# Mutating a nanobody against a fatty acyl-CoA reductase

The target was a fatty acyl-CoA reductase from the 50 kb inversion clade.

Target sequence: MDLGRVQHFLQGTTILIIGATGFLAKVFLEKVLRVQPDIKKLYLLLRASNSDIASQRLQNEVIQTDLFRVLRDKWGKDFDSFISQKVVVVAGDISLENFGLENVNLQNEMLEEIDIIVNFAACTKFHER

Starting nanobody, numbered sequentially: DVQLVESGGGLVQPGGSLRLSCAASGRILRRPIMGWFRQAPGKAREFVVAINRNGGTLDAVSLEGRFTISRDNAKNTVYLQINSLRPEDTAVYYCASIVRIISLGDIDPSDADYWGQGTLVTVSS

Backbone model:
Amino acid sequence: MDLGRVQHFLQGTTILIIGATGFLAKVFLEKVLRVQPDIKKLYLLLRASNSDIASQRLQNEVIQTDLFRVLRDKWGKDFDSFISQKVVVVAGDISLENFGLENVNLQNEMLEEIDIIVNFAACTKFHER
Amino acid sequence: DVQLVESGGGLVQPGGSLRLSCAASGRILRRPIMGWFRQAPGKAREFVVAINRNGGTLDAVSLEGRFTISRDNAKNTVYLQINSLRPEDTAVYYCASIVRIISLGDIDPSDADYWGQGTLVTVSS
Repeated sequence: MDLGRVQHFLQGTTILIIGATGFLAKVFLEKVLRVQPDIKKLYLLLRASNSDIASQRLQNEVIQTDLFRVLRDKWGKDFDSFISQKVVVVAGDISLENFGLENVNLQNEMLEEIDIIVNFAACTKFHER
Repeated sequence: DVQLVESGGGLVQPGGSLRLSCAASGRILRRPIMGWFRQAPGKAREFVVAINRNGGTLDAVSLEGRFTISRDNAKNTVYLQINSLRPEDTAVYYCASIVRIISLGDIDPSDADYWGQGTLVTVSS
């Protein structure tokens, strides 16, 4: 499958990413943001006890890593604004009913917005072998 | 619940055209990506084409644009236009709801959560 064609198909779409702190998830997130900045939104499901901790995990484990250096350099002073526009961090757990989300309004909005679900949690297990 | 019913299959001559329909009912409006797959005798089911909620389309590279998908949201119906039919296009064609993409650039049957029962297209010699 031509990556450019799939990336173009993703224009204006909303994606839920599960396992977002895994290596493959970080690579996917960086690639989409770099080559398809017109994505509508990316929801990142991170295991955390609340949204503040989930946001700290996003910063420390994902977007401040060396993998995102090219993207940070591209956006410069606008990088934080770009991330804020495109990425929504959700504190939750794939193993729990409704992903463990406590906010019913956020849960409903997320379910209605999401076009595609990408689950990297299972892919981490495959790479270990 | 979600139901997908394909129609429009049949026998066609090589070089001809055919339009398949997929009527959706239930909660299919919550599945913004719809697509078509096909399965030829003795072969694995394969991706043909998909359409997102914005009208953007993606087709399998090997089919080289002979397959065009469209949707009519007012009728909850998805269409597949097949042009320049060849004998190798003989297959059961399945409408599907596509909910996840596990591998970038590669859509396969595991990316779909709901399927129709299929409609047979036969291209005679």

All structures and binding outcomes here were computed by a predictive model, and none was measured experimentally.

## CDR3 and the CDR2 turn

Round 1 tried R100M+L104V, whose predicted binding was stronger than the starting design's, making it the incumbent. In CDR3, M100 kept arginine's packing against target I117 and added N119, while the shorter V104 gave up leucine's contacts with target L3, V6 and F28. An uncharged side chain may suit the target strand better, but neither mutation was tested alone.

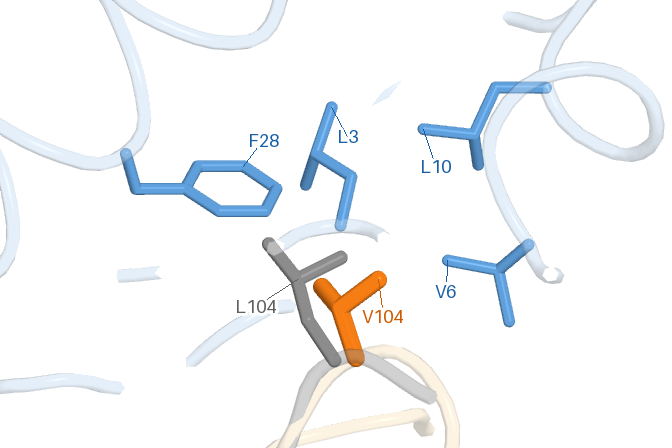
L104V near target L3, V6, L10 and F28, with the old side chain gray, the new one orange and target residues blue. Only one of the repeated predictions is pictured each time, with dashes for its possible hydrogen bonds; the discussion ignores those that don't recur across predictions.

In round 2, N52V+D111Y sharply reduced computed affinity relative to the incumbent. In CDR2, N52 had packed against target F9 and hydrogen-bonded to its backbone, and in CDR3, D111 had formed a salt bridge with target K125. The replacements could supply neither polar interaction, a plausible cause, although the variant could not be placed reliably.

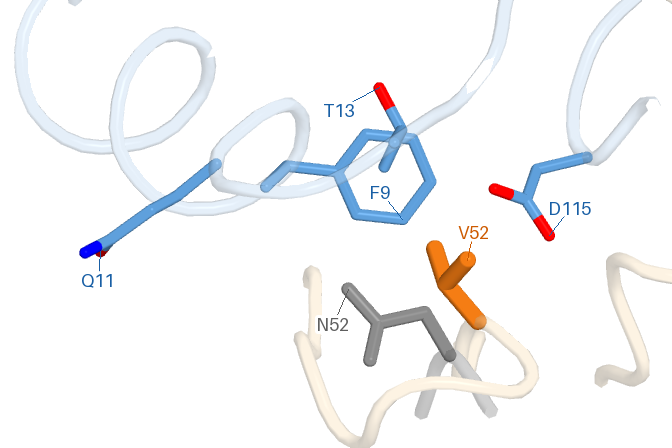
N52V with target F9, Q11, T13 and D115.

Following N52L+D59G in round 3, predicted binding was severely impaired. Leucine lacked asparagine's amide for the target F9 backbone, and glycine removed the CDR2 carboxylate that had paired with target R5. No trustworthy complex emerged, and either loss could have been responsible.

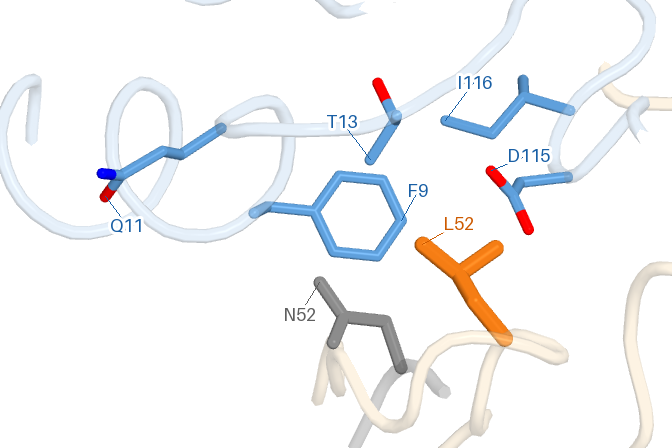
N52L with target F9, Q11, T13, D115 and I116.

Round 4 assessed R31K+N54K, which was predicted to bind more strongly and became the incumbent. Position 31 in CDR1 made no stable contact before or after. K54 in CDR2 retained the hydrogen bond to the target G12 backbone, packed against target T13 and D115, and formed a salt bridge with the latter.

That charge pairing probably helped, but the whole nanobody also shifted. Its R53 gained a hydrogen bond to the target E112 backbone and its I101 engaged target V118 and N119, while its P32 and D111 left target D115 and K125, respectively.

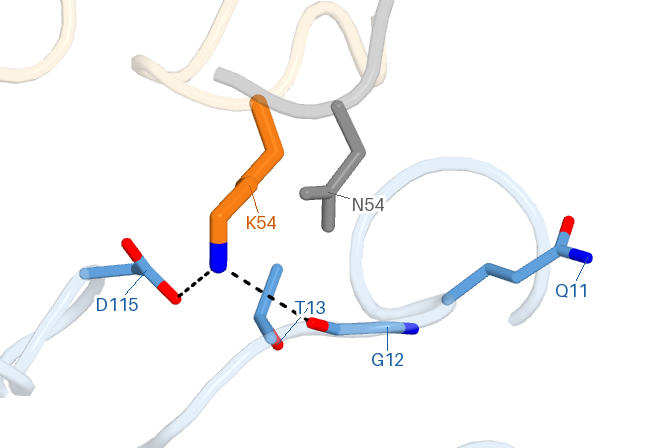
N54K with target Q11, G12, T13 and D115.

In round 5, computed affinity declined with N52M+M100I. M52 lay against target F9, T13 and I116 but lost the hydrogen bond, and I100 kept target I117 but not N119. The neighboring binder R53 also lost its bonds to the target backbone. All three hydrophobic replacements of N52 had now fared poorly, suggesting that its amide mattered, though each came with a second mutation.

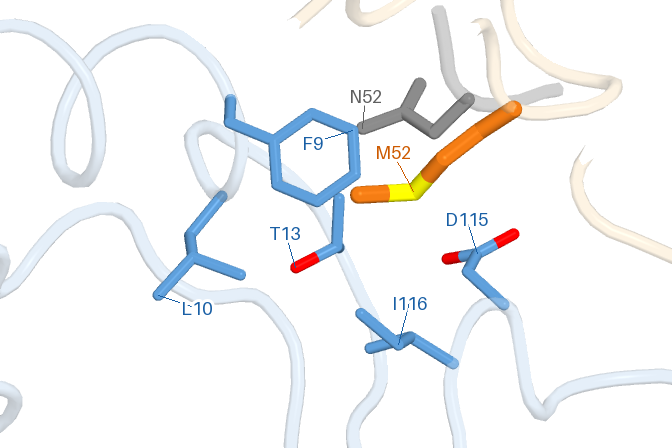
N52M with target F9, L10, T13, D115 and I116.

## The target's strand and N-terminal helix

After T57S+I101V in round 6, modelled binding was essentially unchanged, and the incumbent stayed. In CDR2, T57's hydrogen bond to target H8 gave way to glancing contacts. V101 lost packing against target I116 but kept V118 and the backbone hydrogen bonds to I117 and N119. Valine, another β-branched residue, apparently sufficed for this strand pairing.

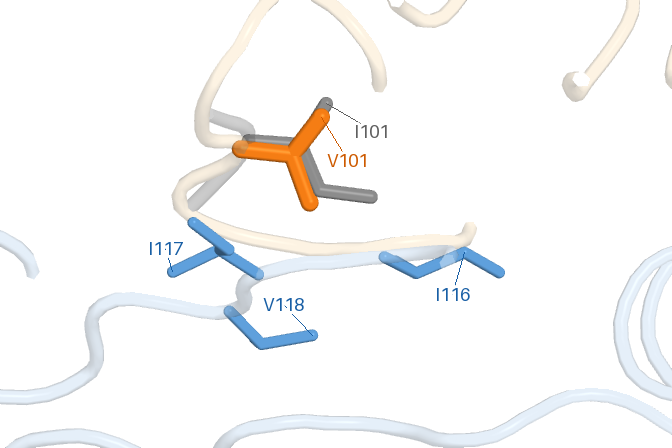
I101V with target I116, I117 and V118.

The round 7 variant, L58N+G105D, had stronger predicted binding and became the incumbent. In CDR2, N58 kept leucine's contact with target F9 but not R5, and D59 lost its salt bridge to that arginine. In CDR3, where glycine had only brushed the helix, D105 hydrogen-bonded to the target D2 backbone and, through its own backbone, to target R5. These bonds may have outweighed the losses.

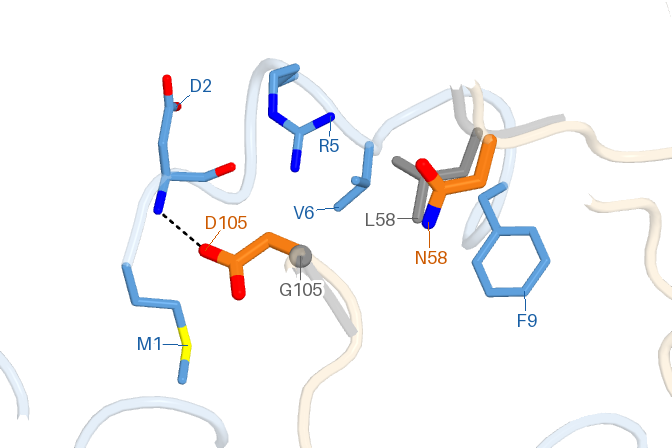
L58N+G105D with target M1, D2, R5, V6 and F9.

In round 8, R30G+M100E left computed affinity on par with the incumbent's and was not kept. R30 in CDR1 had only grazed target E112, so glycine had little to lose. E100 packed against target I117 and N119 as methionine had and added a hydrogen bond to N119, perhaps offset by the cost of desolvating a charge.

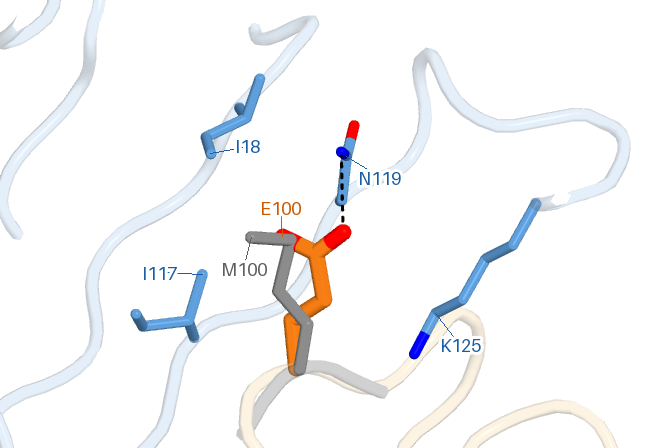
M100E with target I18, I117, N119 and K125.

## CDR1 and the hydrophobic contacts

Following I33E+I102Y in round 9, predicted binding was far weaker. I33 in CDR1 had rested on target F9 and I116, and I102 in CDR3 on target C123. The variant had no dependable docking to inspect, but a carboxylate facing that hydrophobic pair was a likely liability.

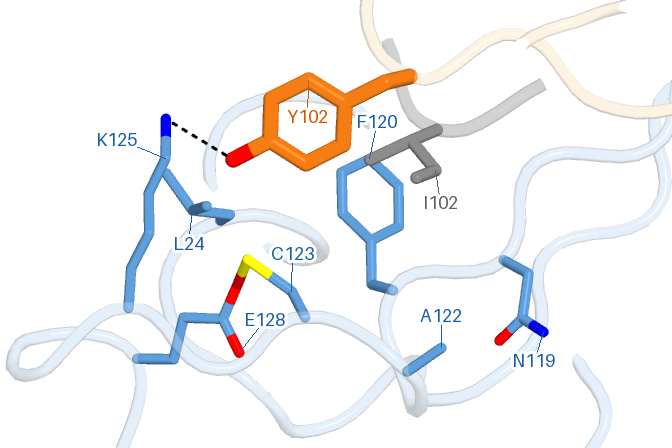
I102Y with nearby target residues, including N119, F120, A122 and C123.

Round 10 tested R30L+D59W, whose predicted binding roughly matched the incumbent's, so neither mutation was carried forward. L30 traded a marginal contact with target E112 for packing against L111. W59 preserved the hydrogen bond to target R5, presumably because it came from the binder's main chain. Binder T57 also gained bonds to target H8, yet the additions brought no evident benefit.

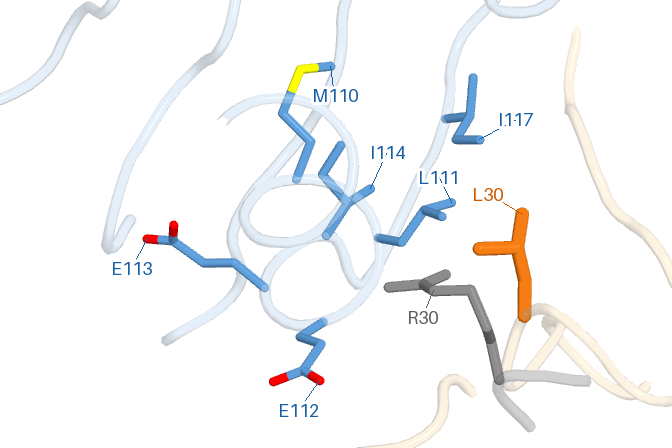
R30L with target M110, L111, E112, E113, I114 and I117.

In round 11, computed affinity fell steeply with V99L+I101S. In CDR3, V99 had scarcely reached target I117, whereas I101 had packed against target I116 and V118 while pairing with their strand. Small, polar serine probably undermined that packing, although the bulkier leucine could have contributed and the variant's placement was unreliable.

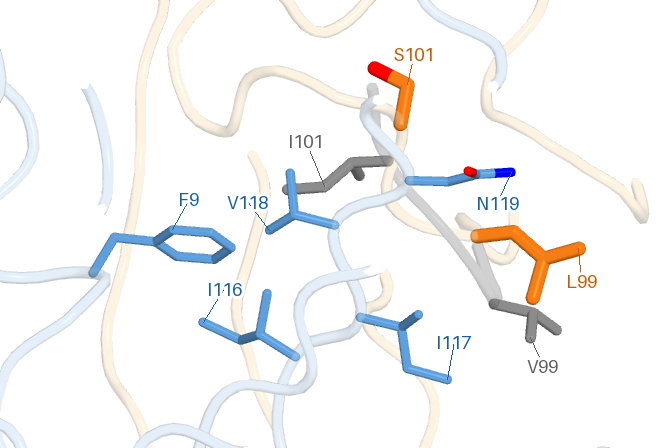
V99L+I101S laid onto the earlier design's pose, with target F9, I116, I117, V118 and N119.

## CDR2 along the helix and the CDR3 flank

After G56R+N58L in round 12, modelled binding was impaired. In CDR2, R56 packed against target H8, F9 and Q11, where glycine had made only light contact, and the restored L58 touched target R5 again. However, binder K54 and D105 lost their hydrogen bonds to target G12 and R5, respectively, and the extra packing apparently did not compensate.

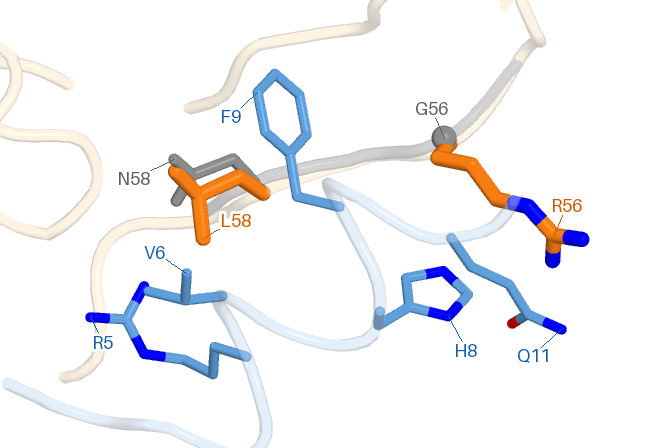
G56R+N58L with target R5, V6, H8, F9 and Q11.

Round 13 examined G55R+G56D, whose predicted binding was much weaker than the incumbent's. Both CDR2 glycines had merely skimmed the helix around target H8, and the variant found no convincing position, so contacts did not explain the result. The turn may have needed glycine's small size or backbone freedom.

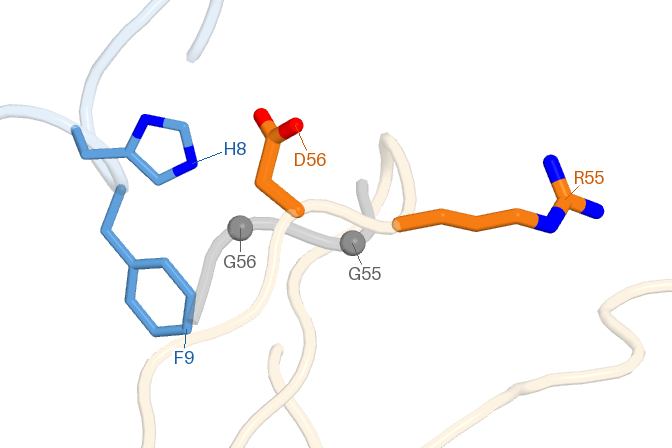
G55R+G56D with target H8 and F9.

In round 14, N58Y+D106G greatly lowered computed affinity. Y58 kept target F9 and added R5, but glycine abolished the packing and salt bridge between CDR3's D106 and target R129. Binder I101, V104 and D105 also lost interactions with target V118, L10 and R5, respectively. Removing a charged anchor may have loosened CDR3, though the tyrosine could also have disturbed it.

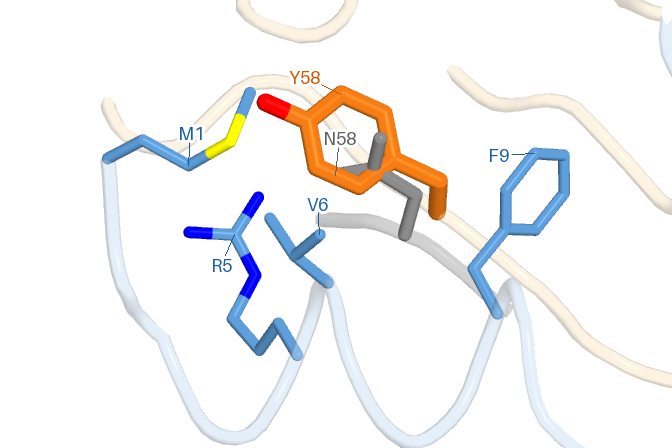
N58Y with target M1, R5, V6 and F9.

Following G56R+I102Y in round 15, predicted binding weakened. R56 again reached target H8, F9 and Q11, while Y102 exchanged target C123 for N119 and A122. The hydrogen bonds lost in round 12 disappeared again, casting suspicion on the shared G56R. That a complex could be modelled with Y102 also suggested I33E had been the larger problem in round 9.

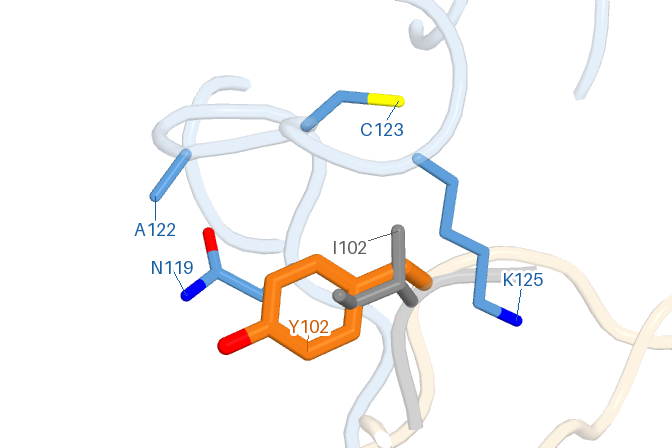
I102Y with target N119, A122, C123 and K125.

## The interface as a whole

The best design was the round 7 incumbent, carrying R31K+N54K+L58N+R100M+L104V+G105D. Its predicted binding was far stronger than the starting nanobody's, and its interface was modelled with moderate confidence.

Final sequence: DVQLVESGGGLVQPGGSLRLSCAASGRILRKPIMGWFRQAPGKAREFVVAINRKGGTNDAVSLEGRFTISRDNAKNTVYLQINSLRPEDTAVYYCASIVMIISVDDIDPSDADYWGQGTLVTVSS

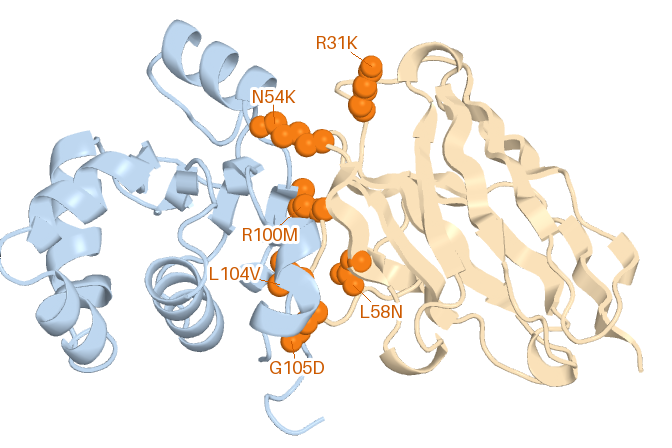
The final complex, with the target pale blue, the binder pale orange and side chains that differ from the start as orange spheres.

The predictions favored a hydrophobic center, with binder I33 against target F9 and I116, and isoleucine or valine at 101 pairing with target I117 and N119. Binder I102 covered target C123, and V104 ended up against target L10 and F28. Around that center they favored specific polar partners: the N52 amide for the target F9 backbone, positive R53 and K54 for target D115, D105 for the target's N-terminus, and negative D106 for target R129.

Binder positions 30, 59 and 100 accepted quite different side chains in some variants. The predictions disfavored designs with hydrophobic residues at 52, a charge at 33, serine at 101, larger residues replacing G55 and G56, or glycine at 106. Because mutations always came in pairs, each of these single-position preferences remained an inference.